The target was the sulfurtransferase complex subunit TusB from Idiomarina: MNTLHWVRDNSLSAWLEMHSHLLGQDDAFLVSEQALKTLPDSSPVAQTIYARKSDIESSKATEPSYLVVKSDAEWVELVLSFQQQMTW

The starting binder was a 119-residue nanobody, numbered sequentially rather than by an antibody scheme: ELQLVESGGGLVQAGGSLTVSCAASGFTMSNDHQGWSRQAPGKERELVAAILADGSKTYADTVKGRFTISRDNAKNTLYLQMNSLKPEDTAMYYCAKIDFDDDDYSLYWGQGTQVTVSG

Backbone model:
């Protein structure tokens, strides 16, 4: 079972402190809002961290090198490629 | 009332063709994103094809050149034309709709239609 975790209102660090027991090896993150704005310089997880290009532009967030940026078309593909999706 | 109802699945021999359909009710497909995903027994669900609101289309590498996604907005129906079918295409095929707004997105799945490719 792979899950796409869309983390928004909390930093990813805070999410990990609260919810790391839910994180599977084949999971991934989609970050926006507070989670996107507070990304650290190096990745805190082994899983891939995605963001939408439009979210980066609207928030003017810095793009760490590990961040995988998705256009709207690619974001649709991403969401449809996971068996489960959770929003936080 | 939002519903996505797939139909058109069945048994087909390898090399054959099949079209699956997804009828939508409770919303208008135009200006939204839709797609097809599939899940074979013992495997994770995977993307097959997507069509964006602007009409642009994408396909998984494993189906590119063989499958065609299309949308008939007048009939509010999404289609997946599958040609040159292989046993590896055997799966439950799910129609999906993604609505997005600035704060969230909503993902809706149909119940699925079974495609079985023998040979």
């Amino acid at each position: 079972m792979n899950t796409l975790h869309w983390v928004r209102d909390n930093s990813l660090s805070a999410w990990l402190e609260m919810h790391s027991h839910l994180l599977g090896q084949d999971d991934a993150f989609l970050v926006s809002e507070q989670a996107l704005k507070t990304l650290p310089d190096s990745s805190p997880v082994a899983q891939t961290i995605y963001a939408r290009k439009s979210d980066i532009e609207s928030s003017k967030a810095t793009e760490p090198s590990y961040l995988v940026v998705k256009s709207d078309a690619e974001w649709v593909e991403l969401v449809l490629s996971f068996q489960q999706q959770m929003t936080w | 009332e939002l519903q996505l109802v797939e139909s058109g699945g069945g048994l087909v021999q390898a090399g054959g063709s099949l079209t699956v359909s997804c009828a939508a009710s409770g919303f208008t497909m135009s200006n939204d994103h839709q797609g097809w995903s599939r899940q074979a027994p013992g495997k994770e669900r995977e993307l097959v094809a997507a069509i964006l609101a602007d009409g642009s289309k994408t396909y998984a590498d494993t189906v590119k050149g063989r499958f065609t996604i299309s949308r008939d907005n007048a009939k509010n129906t999404l289609y997946l034309q599958m040609n040159s079918l292989k046993p590896e295409d055997t799966a439950m095929y799910y129609c999906a709709k993604i609505d997005f707004d600035d704060d969230d997105y909503s993902l809706y799945w149909g119940q699925g239609t079974q495609v079985t490719v023998s040979g």

The site centred on a helical stretch of TusB carrying the hydrophobic W75, V76, V79 and L80 beside the acidic E77, with strand residues W6, R52 and Q85 nearby. The nanobody's CDR3 covered much of this surface with I98, F100, Y105 and L107. Its CDR1 and CDR2 also touched the helix, and its framework residues S37, L47 and W109 gathered around target L80. All structures and binding changes described here were computed by a model, not measured.

Each trial altered the template, meaning the best design up to that point. The first combined H33→K in CDR1 with F100→Y in CDR3, and predicted target engagement was reduced. Binder H33 had rested against target V76, and binder F100 against target R52 and W75. The variant could not be placed reliably on TusB, so there were no new contacts to interpret, and neither substitution could be blamed alone. The template was unchanged.

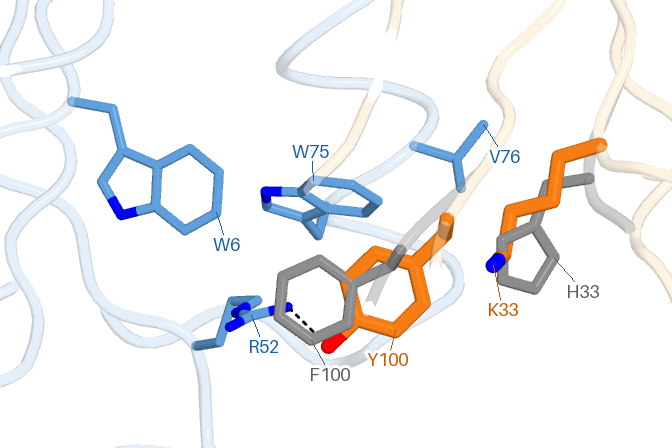
H33→K and F100→Y near target W6, R52, W75 and V76, with old side chains in gray, new ones in orange and target residues in blue. Dashes in these pictures mark polar contacts in a single prediction; the text goes by what most predictions agree on, which may be fewer bonds.

As for H33→M with A50→W, the binder was predicted to end up binding worse, and the pair was dropped. Binder A50, in CDR2, had only grazed target V76 and L80. Tryptophan may have been too large for that space, but the variant's position was too uncertain to confirm this.

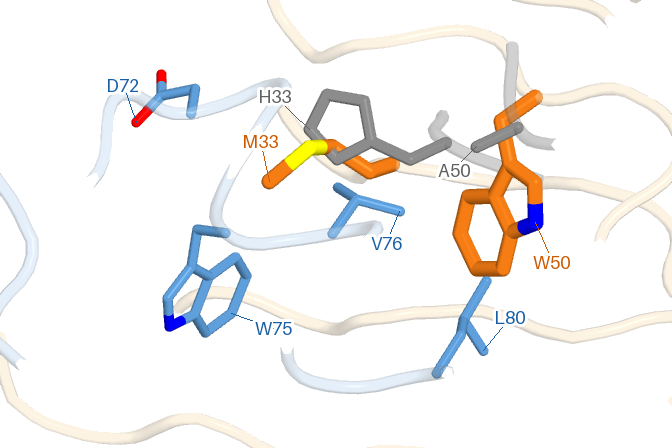
H33→M and A50→W with target D72, W75, V76 and L80.

What H33→M with D103→Y produced was essentially unaltered predicted binding. Binder M33 reached target W75 as well as V76. Binder Y103 kept the backbone hydrogen bond to target R8 and lay against target E33, where aspartate had brought like charges together. Losses elsewhere, including the hydrogen bond from binder E44 to target N2, may have offset these gains. The starting design remained the template.

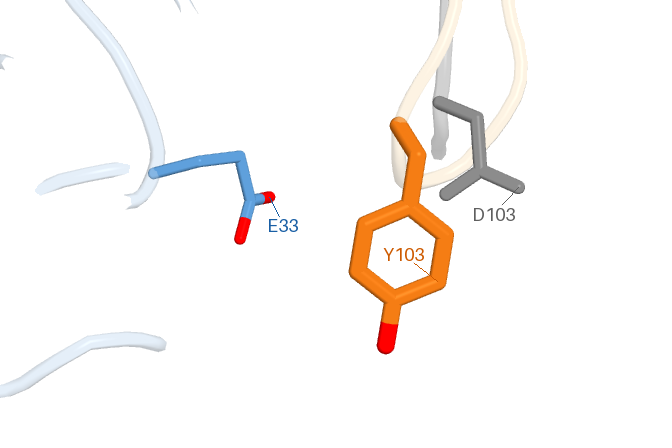
D103→Y beside target E33.

Here is what T58→R did to the binder: it raised predicted affinity. In CDR2, threonine had touched and hydrogen-bonded to target E77. Arginine formed a salt bridge with that glutamate and also reached target A73, suggesting that a long, positive side chain suited this acidic part of the helix. Binder W109 gained a hydrogen bond to the backbone of target Q83, while binder E44 lost its bond to target N2. This variant became the template.

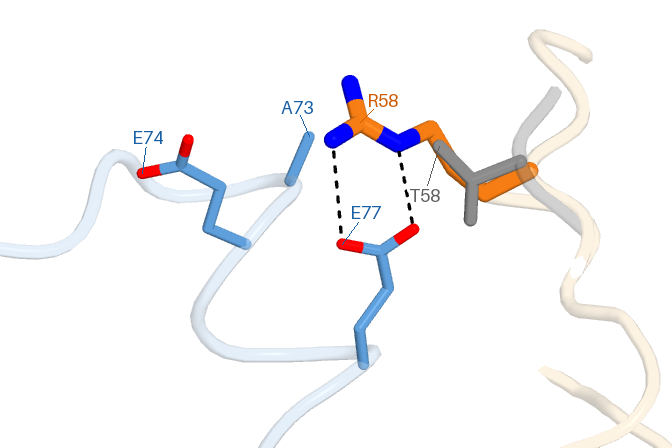
T58→R with target A73, E74 and E77.

By the model's reckoning, the variant with I98→P and Y105→V was a far weaker binder than the template. Binder I98 had spanned target W75, V76, V79 and L80, whereas proline touched only L80. Binder V105 kept tyrosine's contacts with target W6, W75 and Q85 and added V79. Lost helix coverage, or proline's constraint on the CDR3 backbone, was a plausible cause, although the trial did not separate the substitutions. Both were discarded.

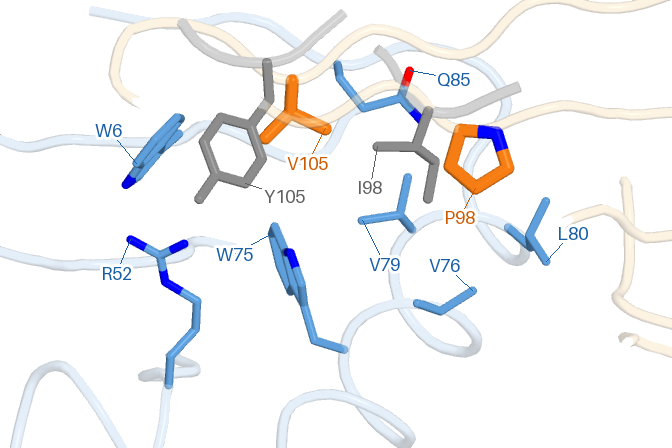
I98→P and Y105→V with target W6, W75, V76, V79, L80 and Q85.

The predicted affinity conferred by F100→Y with L107→V exceeded that of the template. Binder F100 had leaned on target W75; tyrosine kept that contact and also met target R52, forming a hydrogen bond that phenylalanine's side chain could not offer. Shortening binder residue 107 moved its contact from target V79 to Q85. Hydrogen bonds shifted nearby too, with the backbone of binder Y105 now bonding to target T87. The credit belonged to the pair, and both substitutions were carried forward.

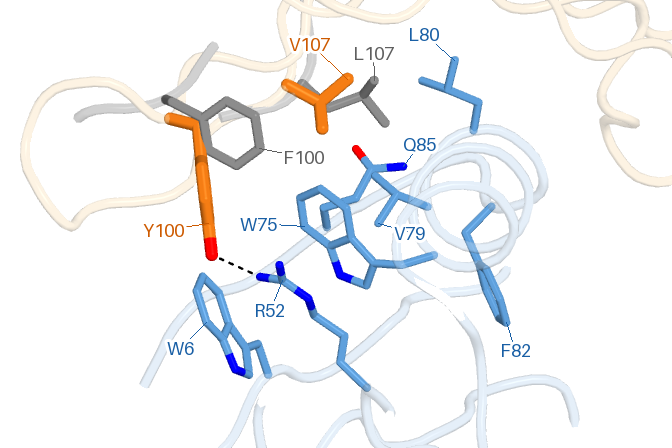
F100→Y and L107→V with target W6, R52, W75, V79, L80 and Q85.

The effect of Q34→M with Y105→L was improved target engagement in the model. Binder residue 34, in CDR1, only brushed target L80 before and after. Binder L105 gave up tyrosine's contact with target Q85 but still lay against W6, W75 and V79 and kept the backbone bond to T87, so this hydrophobic patch apparently did not require an aromatic partner. Binder Y100 gained contact with target W6, and binder D104 a hydrogen bond to target T87, although framework bonds to target Q83 and Q85 were lost. Both substitutions entered the template, their separate effects unknown.

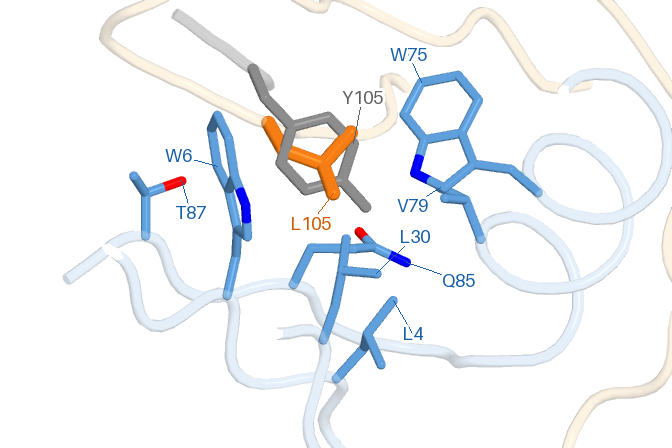
Y105→L with target L4, W6, L30, W75, V79, Q85 and T87.

With D103→G and D104→G, the binder ended up with worse predicted binding. Binder D103 had by now only skimmed target R8 and T87, but binder D104 had hydrogen-bonded to T87. The glycines made little contact, and the backbone bond between binder V107 and target Q85 also disappeared. Glycine's flexibility may have loosened CDR3 beyond the altered positions. The template kept its aspartates.

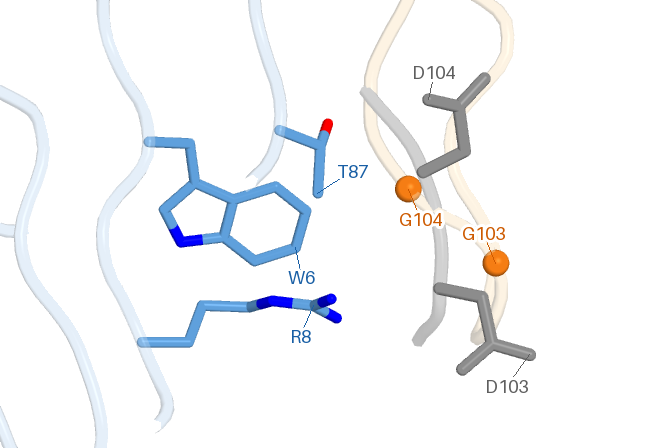
D103→G and D104→G with target W6, R8 and T87.

What R58→Y produced, where TusB was concerned, was much weaker modelled binding. Tyrosine still touched and hydrogen-bonded to target E77, but the salt bridge and the contact with target A73 were gone. In the framework, binder S37 lost its bond to the backbone of target L80, and binder R45 lost contact with target Q83. A neutral hydrogen bond seemed a poor replacement for a charge pair, and R58 stayed.

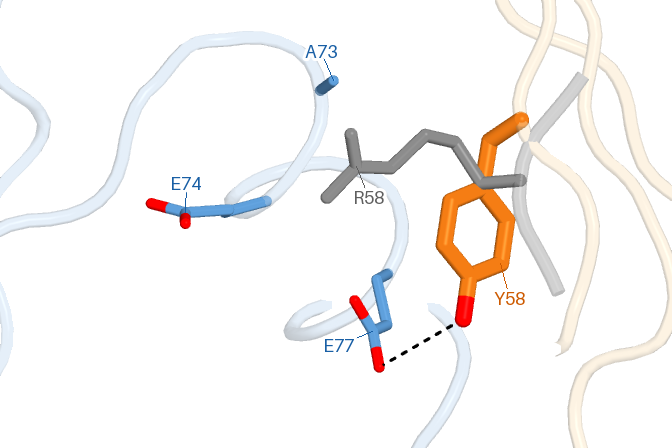
R58→Y with target A73, E74 and E77.

Here is what Y100→G did: it lowered computed affinity. The binder's tyrosine had lain against target W6 and W75 while hydrogen-bonding to R52, and glycine held no lasting contact. Binder V107 also lost its contact with target L80 and its backbone bond to Q85. This single substitution suggested that the ring helped seat CDR3 against the tryptophans. Y100 was retained.

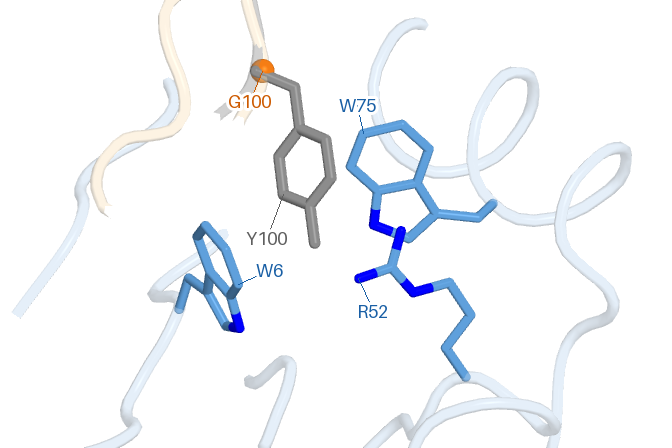
Y100→G with target W6, R52 and W75.

The model judged the V107→I variant a far weaker binder than the template. Isoleucine touched target V79 in addition to L80 and Q85, but lost the backbone hydrogen bond to Q85. Binder S37 and W109 also lost their bonds to the target backbone at L80 and Q83. One extra carbon may have wedged the surfaces apart, so that an added contact cost more than it brought. The template kept valine.

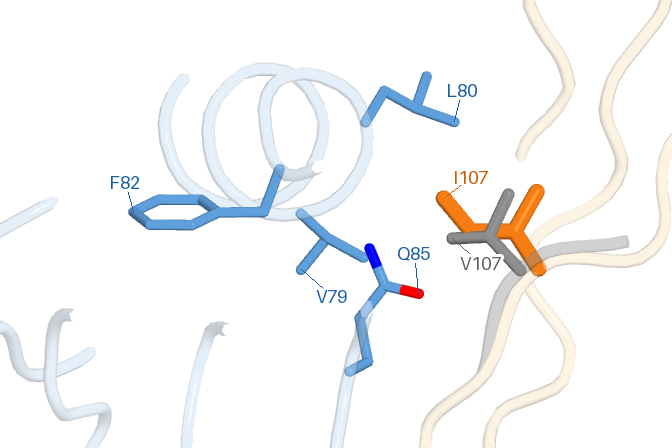
V107→I with target V79, L80, F82 and Q85.

The affinity expected from D102→K with L105→V trailed the template's by a wide margin. Binder K102 lost aspartate's backbone bond to target R8, although binder D103 gained a salt bridge there. Binder V105 kept leucine's partners, target W6, W75, V79 and T87. However, binder Y100 lost hold of target W6 and R52, and binder V107 lost its bond to target Q85. The loop seemed to have shifted, through either substitution or both, and neither was kept.

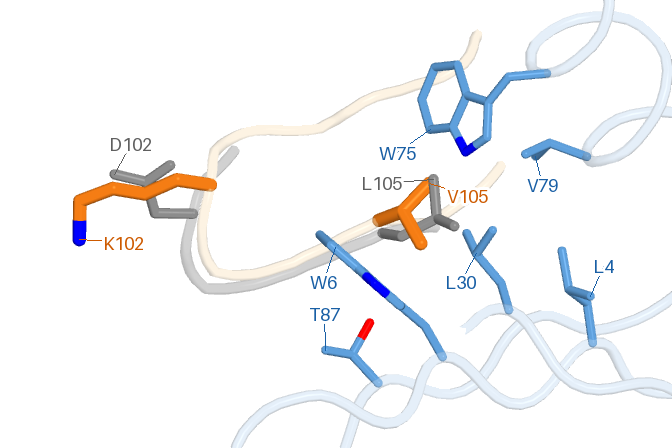
D102→K and L105→V with target L4, W6, L30, W75, V79 and T87.

Under R58→D with S106→R, predicted target engagement fell relative to the template. Binder D58 put a negative charge beside target E77, replacing the salt bridge with likely repulsion. Binder S106 had scarcely met target Q85, and arginine there found no stable partner; neighbouring V107 also lost its backbone bond to target Q85. The charge reversal was the likelier cause, though it was not tested alone. The pair was rejected.

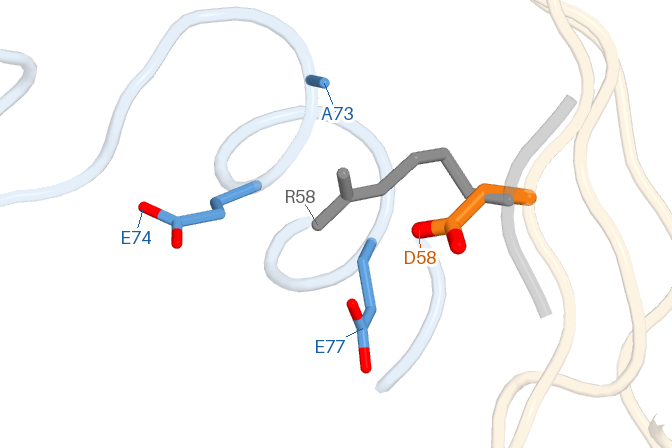
R58→D with target A73, E74 and E77.

As for H33→F, the binder ended up binding far worse in the model. Phenylalanine added target W75 to histidine's contact with V76, yet binder S37 lost its bond to target L80 and binder R45 lost contact with target Q83. Methionine had reached the same helix residues in a variant that broke even, so the larger, rigid ring may have tilted the binder where a flexible chain could adapt. H33 remained.

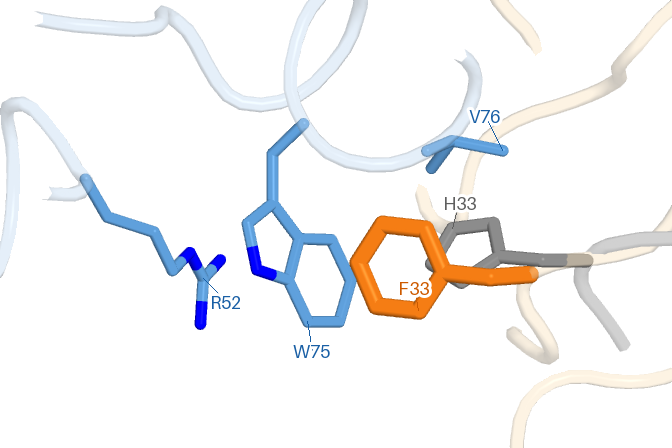
H33→F with target R52, W75 and V76.

What V107→S produced was far weaker predicted binding. The binder's valine had nestled against target L80 and Q85, with a backbone bond to the latter. No dependable arrangement emerged for the serine variant, so contacts could not explain the result. A small polar side chain may simply have been a poor match for target L80. The template stood.

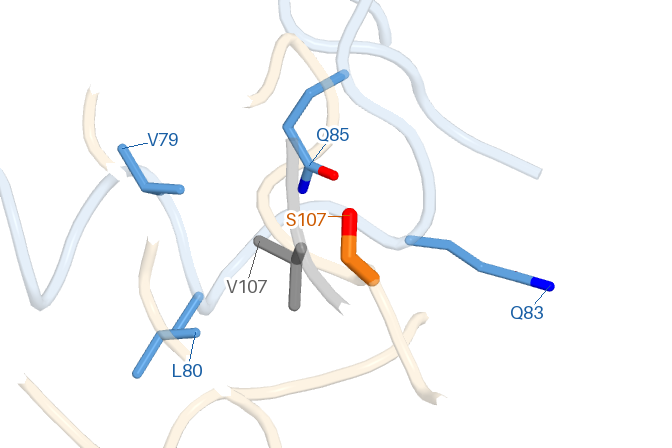
V107→S laid onto the template's pose, with target V79, L80, Q83 and Q85.

Here is what D102→R did to the binder: it left predicted affinity about unchanged. Arginine kept the hydrogen bond to target R8, which ran through the binder's backbone and so presumably depended little on side-chain charge. This tolerance hinted that L105→V had been the costlier partner of D102→K, though lysine and arginine need not behave alike. The substitution was not adopted.

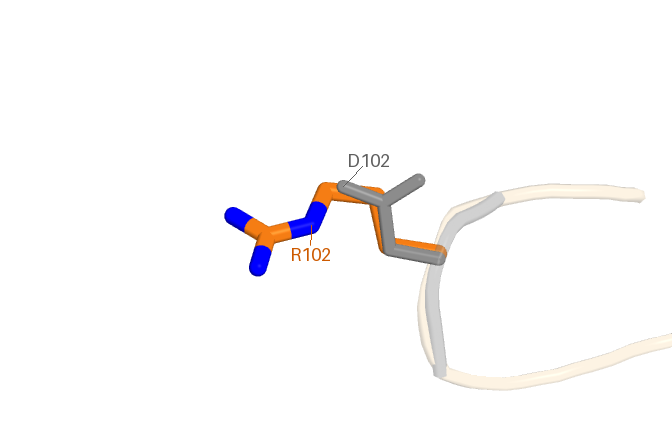
D102→R, with no target residue near enough to be drawn.

The best design overall carried Q34→M, T58→R, F100→Y, Y105→L and L107→V. Its interface was modelled with confidence, and it was predicted to bind far better than the starting nanobody.

Its sequence was: ELQLVESGGGLVQAGGSLTVSCAASGFTMSNDHMGWSRQAPGKERELVAAILADGSKRYADTVKGRFTISRDNAKNTLYLQMNSLKPEDTAMYYCAKIDYDDDDLSVYWGQGTQVTVSG

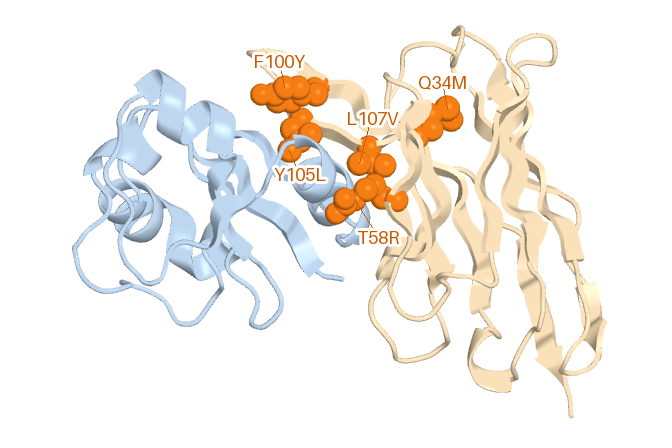
The whole final complex, with TusB in pale blue, the nanobody in pale orange and side chains that differ from the start as orange spheres.

Against TusB, the predictions favored a binder that covered the hydrophobic helix face and met the polar groups around it. The clearest single gain was arginine at binder position 58, opposite target E77. In CDR3, the favored set was I98 across the helix, tyrosine at 100 against target W6, W75 and R52, leucine at 105 against target W6, W75 and V79, and a compact valine at 107 beside target L80 and Q85. Hydrogen bonds from CDR3 to target R8, Q85 and T87, and from binder S37 and W109 to the target backbone, completed the interface.

The predictions disfavored tyrosine at binder position 58, phenylalanine at 33, glycine at 100, and either isoleucine or serine at 107. Paired substitutions argued less directly against aspartate at 58, proline at 98, valine at 105, glycines at 103 and 104, lysine at 33 and tryptophan at 50. Overall, they favored side chains that fitted while preserving the surrounding hydrogen bonds over those that merely touched more of the target.